The target is subunit IIA of a PTS sugar transporter from Hungatella, part of a bacterial system that couples sugar uptake to phosphorylation. The site is a mostly helical patch, bordered by loops and a strand, that mixes aromatic and charged side chains.

Target sequence: MVGIVITGHNGIAGGMQEALRLLAGEYPWLCAVDFMVGEGEEELKQKLMKAKEEMRECSQFLILCDIMGGSPFKNAFTLFYRDPAVKLFYGVNLPMAVELVFRAMENQEKWDLEAVSEEVLDLLKKQQGSVVWPKRE

The starting design was an 85-residue minibinder: GVKEAIEASKKEIKAAVEKVKDDDDVQVKLKFAVELVWKQGDKVKEVASELAGVPVEDNPALKKEMDKVEASFLMMILNLLFGNN

Computed backbone of the complex, before any changes:
Amino acid sequence: MVGIVITGHNGIAGGMQEALRLLAGEYPWLCAVDFMVGEGEEELKQKLMKAKEEMRECSQFLILCDIMGGSPFKNAFTLFYRDPAVKLFYGVNLPMAVELVFRAMENQEKWDLEAVSEEVLDLLKKQQGSVVWPKRE
Amino acid sequence: GVKEAIEASKKEIKAAVEKVKDDDDVQVKLKFAVELVWKQGDKVKEVASELAGVPVEDNPALKKEMDKVEASFLMMILNLLFGNN
Repeated sequence: MVGIVITGHNGIAGGMQEALRLLAGEYPWLCAVDFMVGEGEEELKQKLMKAKEEMRECSQFLILCDIMGGSPFKNAFTLFYRDPAVKLFYGVNLPMAVELVFRAMENQEKWDLEAVSEEVLDLLKKQQGSVVWPKRE
Repeated sequence: GVKEAIEASKKEIKAAVEKVKDDDDVQVKLKFAVELVWKQGDKVKEVASELAGVPVEDNPALKKEMDKVEASFLMMILNLLFGNN
């Protein structure tokens, strides 16, 4: 089974989890790890390791970071760069999180993490953009 | 010794990162970071093994210490490539 950890600055991860509860449900293999004001990197690392450990039925993990190069991303990178069972994402948004949660609901077997992540990221290219208003003649 | 090898690796890390920090491709930078930490970690582990008279992999306390050195190198590389936030 694939577990999902959302992590980011302040309440962004918790806020996404609340939105996911509305859109997809609440699951023991889905959790949020916030990096709060006043926390150090050691506290963040302990929270990330604890989240993964508590998902005892999961053999693979997705770590969804809010922004590239932020402390949540860098700490997850240093913890998991040798772990082939962990796939690290950055730039998480609600469409990405929803897609991954639904895929984890639908397929509880072992994933090809590289192939699935490439497929999801390709899909998401169509879900970000801006509206170009047509000009009226 | 080991401390001297660590300081030499930090200097090499700074020089190596300068060559790639202006690259716009995030994936190139991330792959570079992992490969650089492997290279520099291996150099320190070789010195540690020679001084201990046993491979690092066969000495759990030494392996744990070398894993901490690697993590610190990787954090240093990521900070140089992407800044502190």

Every structure and outcome here was computed rather than measured, by comparing predicted complexes. Each mutant was made from the best design so far, called the reference, and judged against it.

## Mutant 1: position 31

With K to R at position 31, the binder was predicted to grip the target about the same. Neither side chain made steady target contact from this spot in helix 2, and the starting design remained the reference.

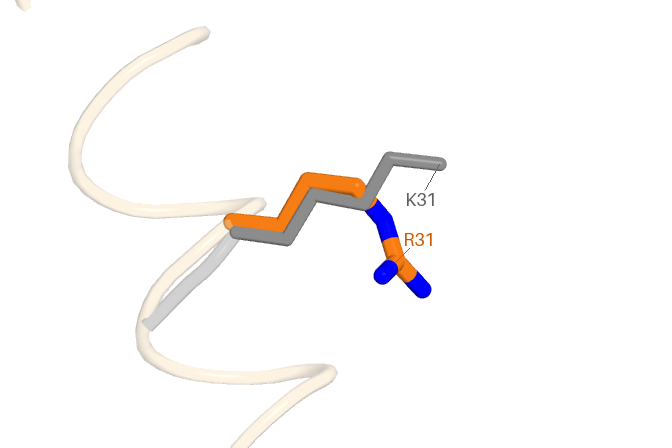
K to R at position 31, with the old side chain gray and the new one orange; target residues, otherwise blue, are too distant to appear. The close-ups each come from a single predicted structure, whose polar contacts are dashed; the discussion ignores those that don't recur across predictions.

## Mutant 2: position 75

What M to Q at position 75 did was reduce predicted binding. In helix 3, methionine had rested against the target's K74, N75 and T78, whereas glutamine hydrogen bonded to the target's K45 and T78. Those bonds apparently could not repay the lost packing, even with a new salt bridge from binder D67 to target R82.

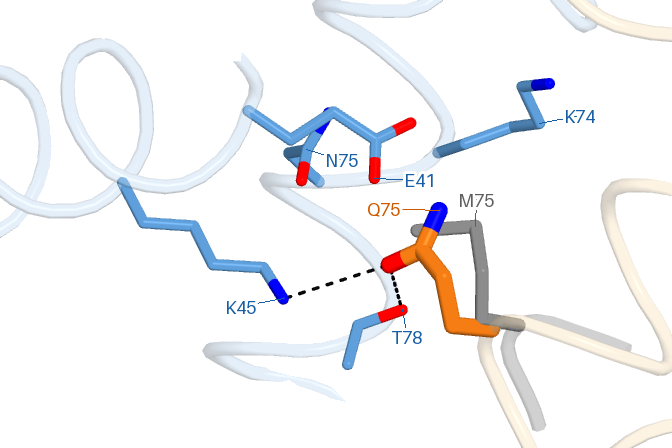
M to Q at position 75, with target K45, K74, N75 and T78.

## Mutant 3: position 74

Introducing L to I at position 74 decreased the binder's predicted affinity. Both side chains sat against the target's F77, T78 and Y81, but the binder's neighboring M75 lost contact with T78. Isoleucine branches closer to the backbone, which may have disturbed the fit of helix 3.

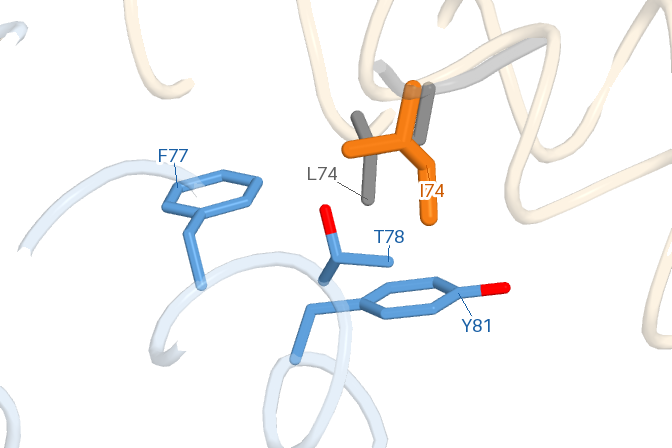
L to I at position 74, with target F77, T78 and Y81.

## Mutant 4: position 75

In terms of modelled binding, M to T at position 75 was a step backward. Threonine only grazed the target's T78, where methionine had spanned K74, N75 and T78. Together with the glutamine result, this suggested a need for both length and hydrophobicity.

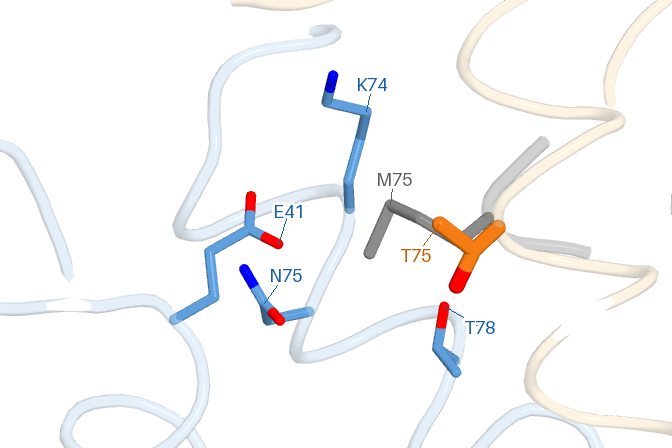
M to T at position 75, with target E41, K74, N75 and T78.

## Mutant 5: position 74

The mutant with L to H at position 74 had far lower predicted affinity than the reference. Leucine had nestled against the target's F77, T78 and Y81, while the mutant could not be placed reliably. A polar ring probably suited this largely aromatic patch poorly.

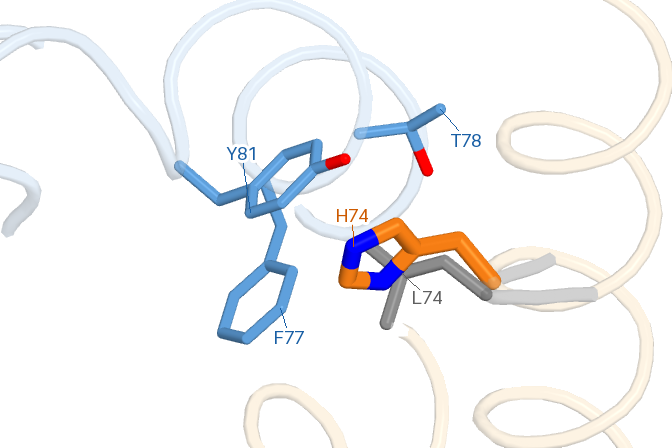
L to H at position 74, with target F77, T78 and Y81.

## Mutant 6: position 61

With A to E at position 61, the modelled grip was about the same. This helix 3 position had no lasting target contact before or after, so the added charge presumably had little to act on.

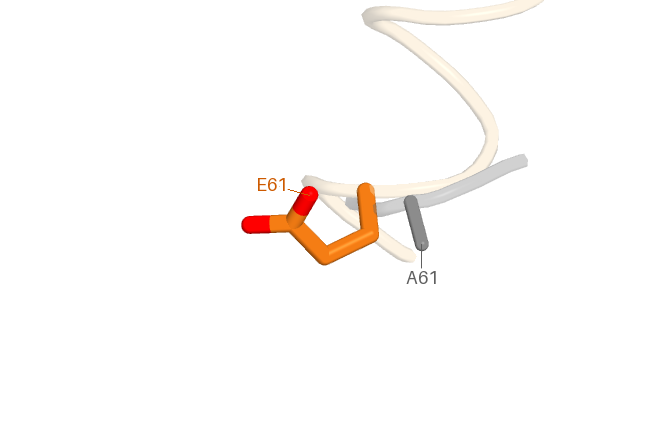
A to E at position 61, with no target residue near enough to draw.

## Mutant 7: position 85

Substituting N to I at position 85 basically left predicted binding as it was. The binder's last residue kept its contact with target G70 and its backbone pairing with S71, and added packing against I67 and G69 and a backbone hydrogen bond to H9. Extra contacts may count for little at a chain end that can move freely.

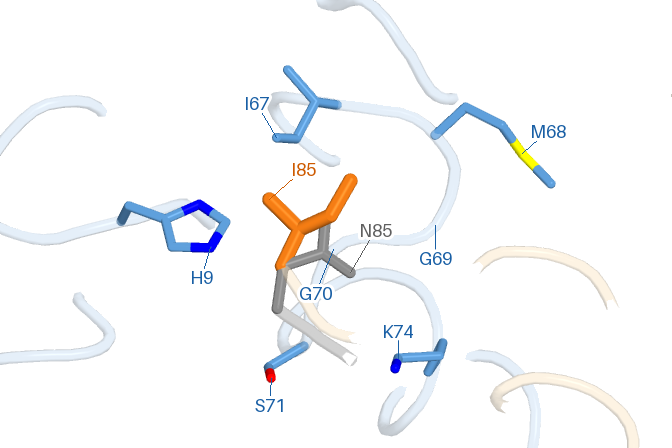
N to I at position 85, with target H9, I67, G69, G70 and S71.

## Mutant 8: position 27

Introducing Q to M at position 27 lowered the computed affinity. Glutamine in helix 2 had hydrogen bonded to the target's Y90, which methionine only brushed. The cost may have come from losing a polar side chain here, more than from losing that particular bond.

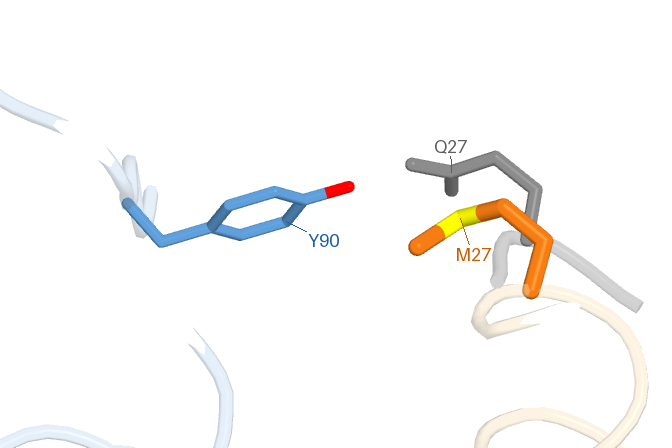
Q to M at position 27, with target Y90.

## Mutant 9: position 70

For predicted binding, E to R at position 70 was a large step backward. Glutamate in helix 3 had formed a hydrogen bond with the target's Y81 and a salt bridge with its R82. Arginine lost both and set a positive charge beside R82, likely turning attraction into repulsion.

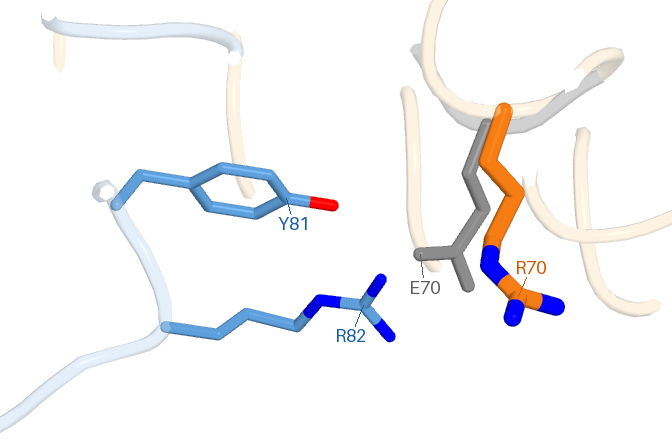
E to R at position 70, with target Y81 and R82.

## Mutant 10: position 74

After L to Q at position 74, the expected affinity was far below that of the reference. No dependable bound arrangement emerged to replace leucine's packing against target F77, T78 and Y81. Glutamine is close to leucine in size, so polarity was the likelier problem, as with histidine.

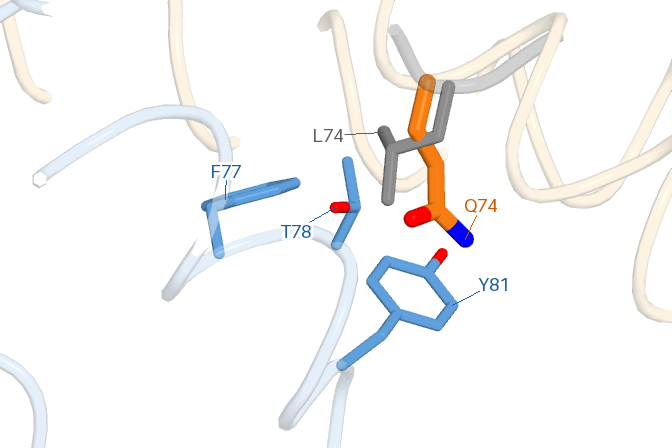
L to Q at position 74, with target F77, T78 and Y81.

## Mutant 11: position 63

With K to R at position 63, the binder was expected to hold the target about as well as before. The substitution preserved the charge at a helix 3 position where neither residue consistently reached the target.

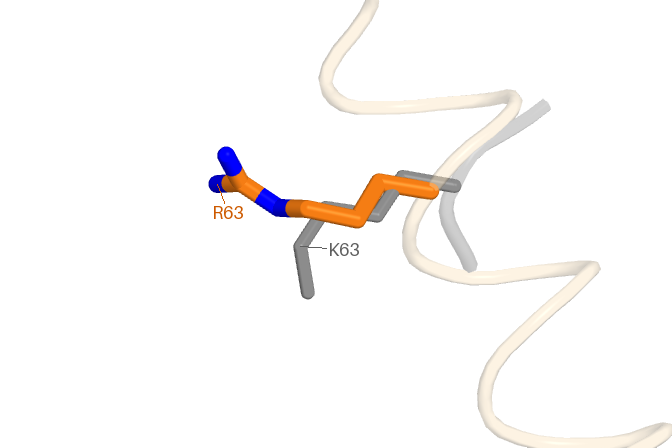
K to R at position 63, with no target residue close enough to show.

## Mutant 12: position 27

What Q to K at position 27 did was leave modelled binding roughly unchanged. Lysine gave up the hydrogen bond to target Y90 and scarcely met the ring, so that bond seemed dispensable. Lysine may have fared better than methionine because it is polar, or because binder E70 gained packing against target Y81.

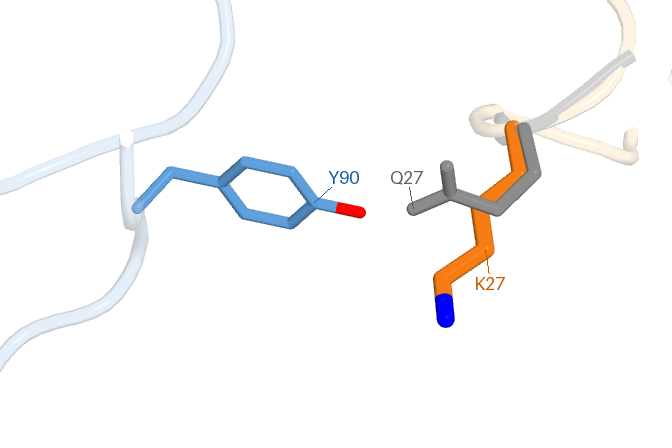
Q to K at position 27, with target Y90.

## Mutant 13: position 26

Introducing V to F at position 26 left predicted affinity essentially unchanged. From helix 2, both residues leaned on the target's M68 and Y90. The larger ring was accommodated but found no new partner.

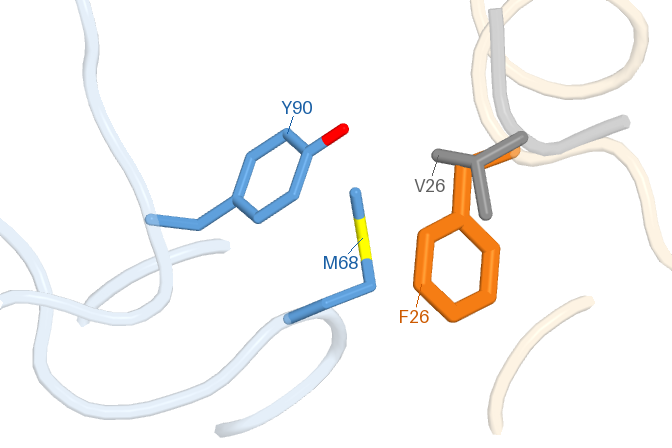
V to F at position 26, with target M68 and Y90.

## Mutant 14: position 83

In terms of computed binding, G to S at position 83 was neither a gain nor a loss. This loop residue lost its backbone hydrogen bond to target K74, and binder N85 lost one to target S71. Again, the binder's tail appeared to contribute little.

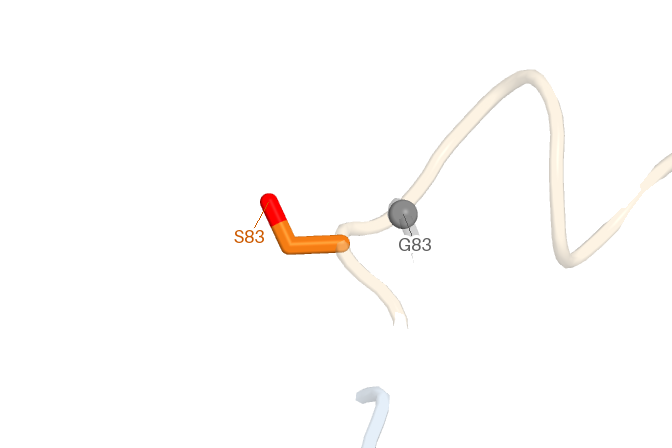
G to S at position 83, with no target residue within drawing range.

## Mutant 15: position 38

The mutant with W to Y at position 38 had higher predicted affinity than the reference. Tryptophan in helix 2 had only skimmed the target's Y81, while tyrosine settled against both Y81 and R82. The smaller ring probably fitted this edge of the site more closely. This mutant became the reference.

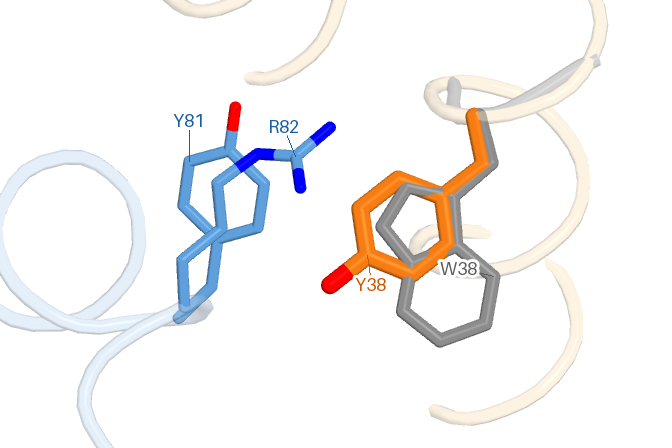
W to Y at position 38, with target Y81 and R82.

## Mutant 16: position 26

With V to P at position 26, the binder was predicted to grip the target better. Proline lay against target M68 just as valine had, and binder L30 lost its own contact with M68, so the contacts did not explain the gain. Proline restricts the backbone and may have steadied the start of helix 2. The new reference carried both P26 and Y38.

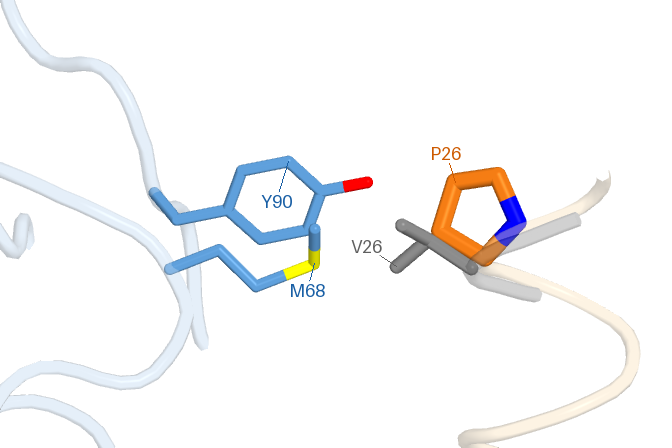
V to P at position 26, with target M68 and Y90.

## Mutant 17: position 10

Substituting K to E at position 10 basically left expected binding as it was. Neither residue engaged the target from helix 1, which may be why even a charge reversal was tolerated.

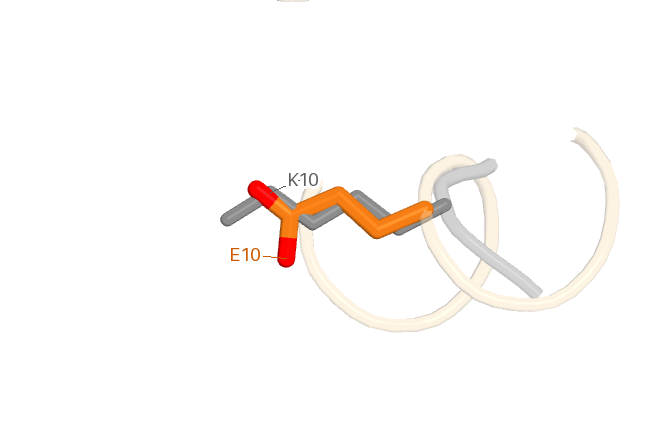
K to E at position 10, with no target residue near enough to appear.

## Mutant 18: position 51

Introducing L to E at position 51 sharply decreased predicted affinity. Neither residue had steady target contact, so the interface offered no explanation. Leucine may have helped hold helix 2 against the rest of the binder, a job for which a charged side chain is poorly suited.

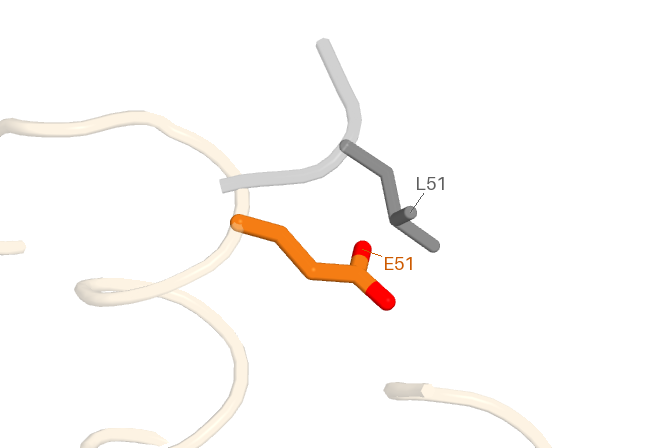
L to E at position 51, with no target residue close enough to draw.

## Mutant 19: position 31

For modelled binding, K to R at position 31, now tried alongside P26 and Y38, was neither a gain nor a loss. As before, neither side chain kept in touch with the target, and the reference stood.

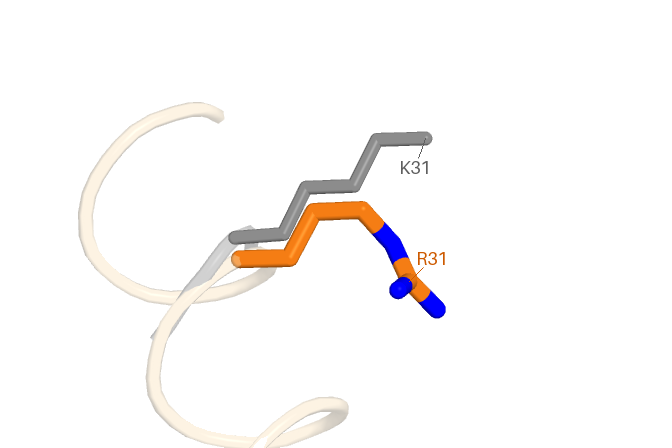
K to R at position 31, with no target residue in range.

## The final design

The best design overall was mutant 16, which combined W to Y at position 38 with V to P at position 26. Its predicted binding was far better than that of the starting design, and its interface was modelled with confidence.

Final sequence: GVKEAIEASKKEIKAAVEKVKDDDDPQVKLKFAVELVYKQGDKVKEVASELAGVPVEDNPALKKEMDKVEASFLMMILNLLFGNN

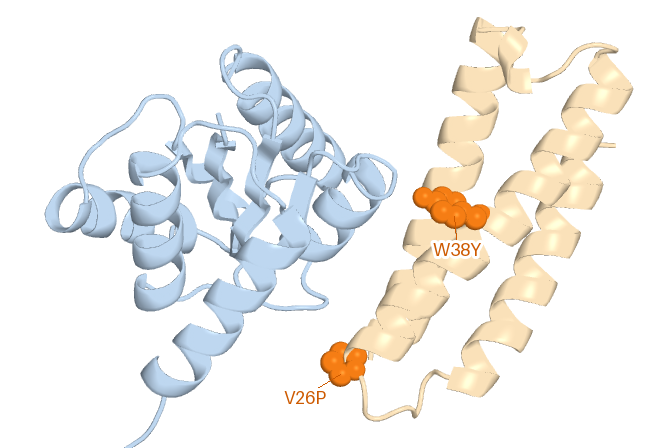
The final complex, with the target pale blue, the binder pale orange, and the substituted P26 and Y38 as orange spheres.

## What this target wants

The predictions favored a hydrophobic center, with binder L30, V34, L74 and L78 gathered around target F77. Leucine was preferred at binder position 74, where even isoleucine fell short, and the long, nonpolar methionine at position 75. Nearby, binder N79 hydrogen bonded to target K74 and binder F82 covered target M68 and G69, though neither was varied.

At one edge, the target's Y81 and R82 were best served by an acidic residue at binder position 70 and tyrosine at 38. At the other, by target M68 and Y90, the predictions favored proline at binder position 26 and a polar residue at 27.

The changes to avoid, by these predictions, were polar side chains at binder positions 74 and 75, a positive charge at 70, methionine at 27, and glutamate in place of L51, even though that leucine lay outside the interface.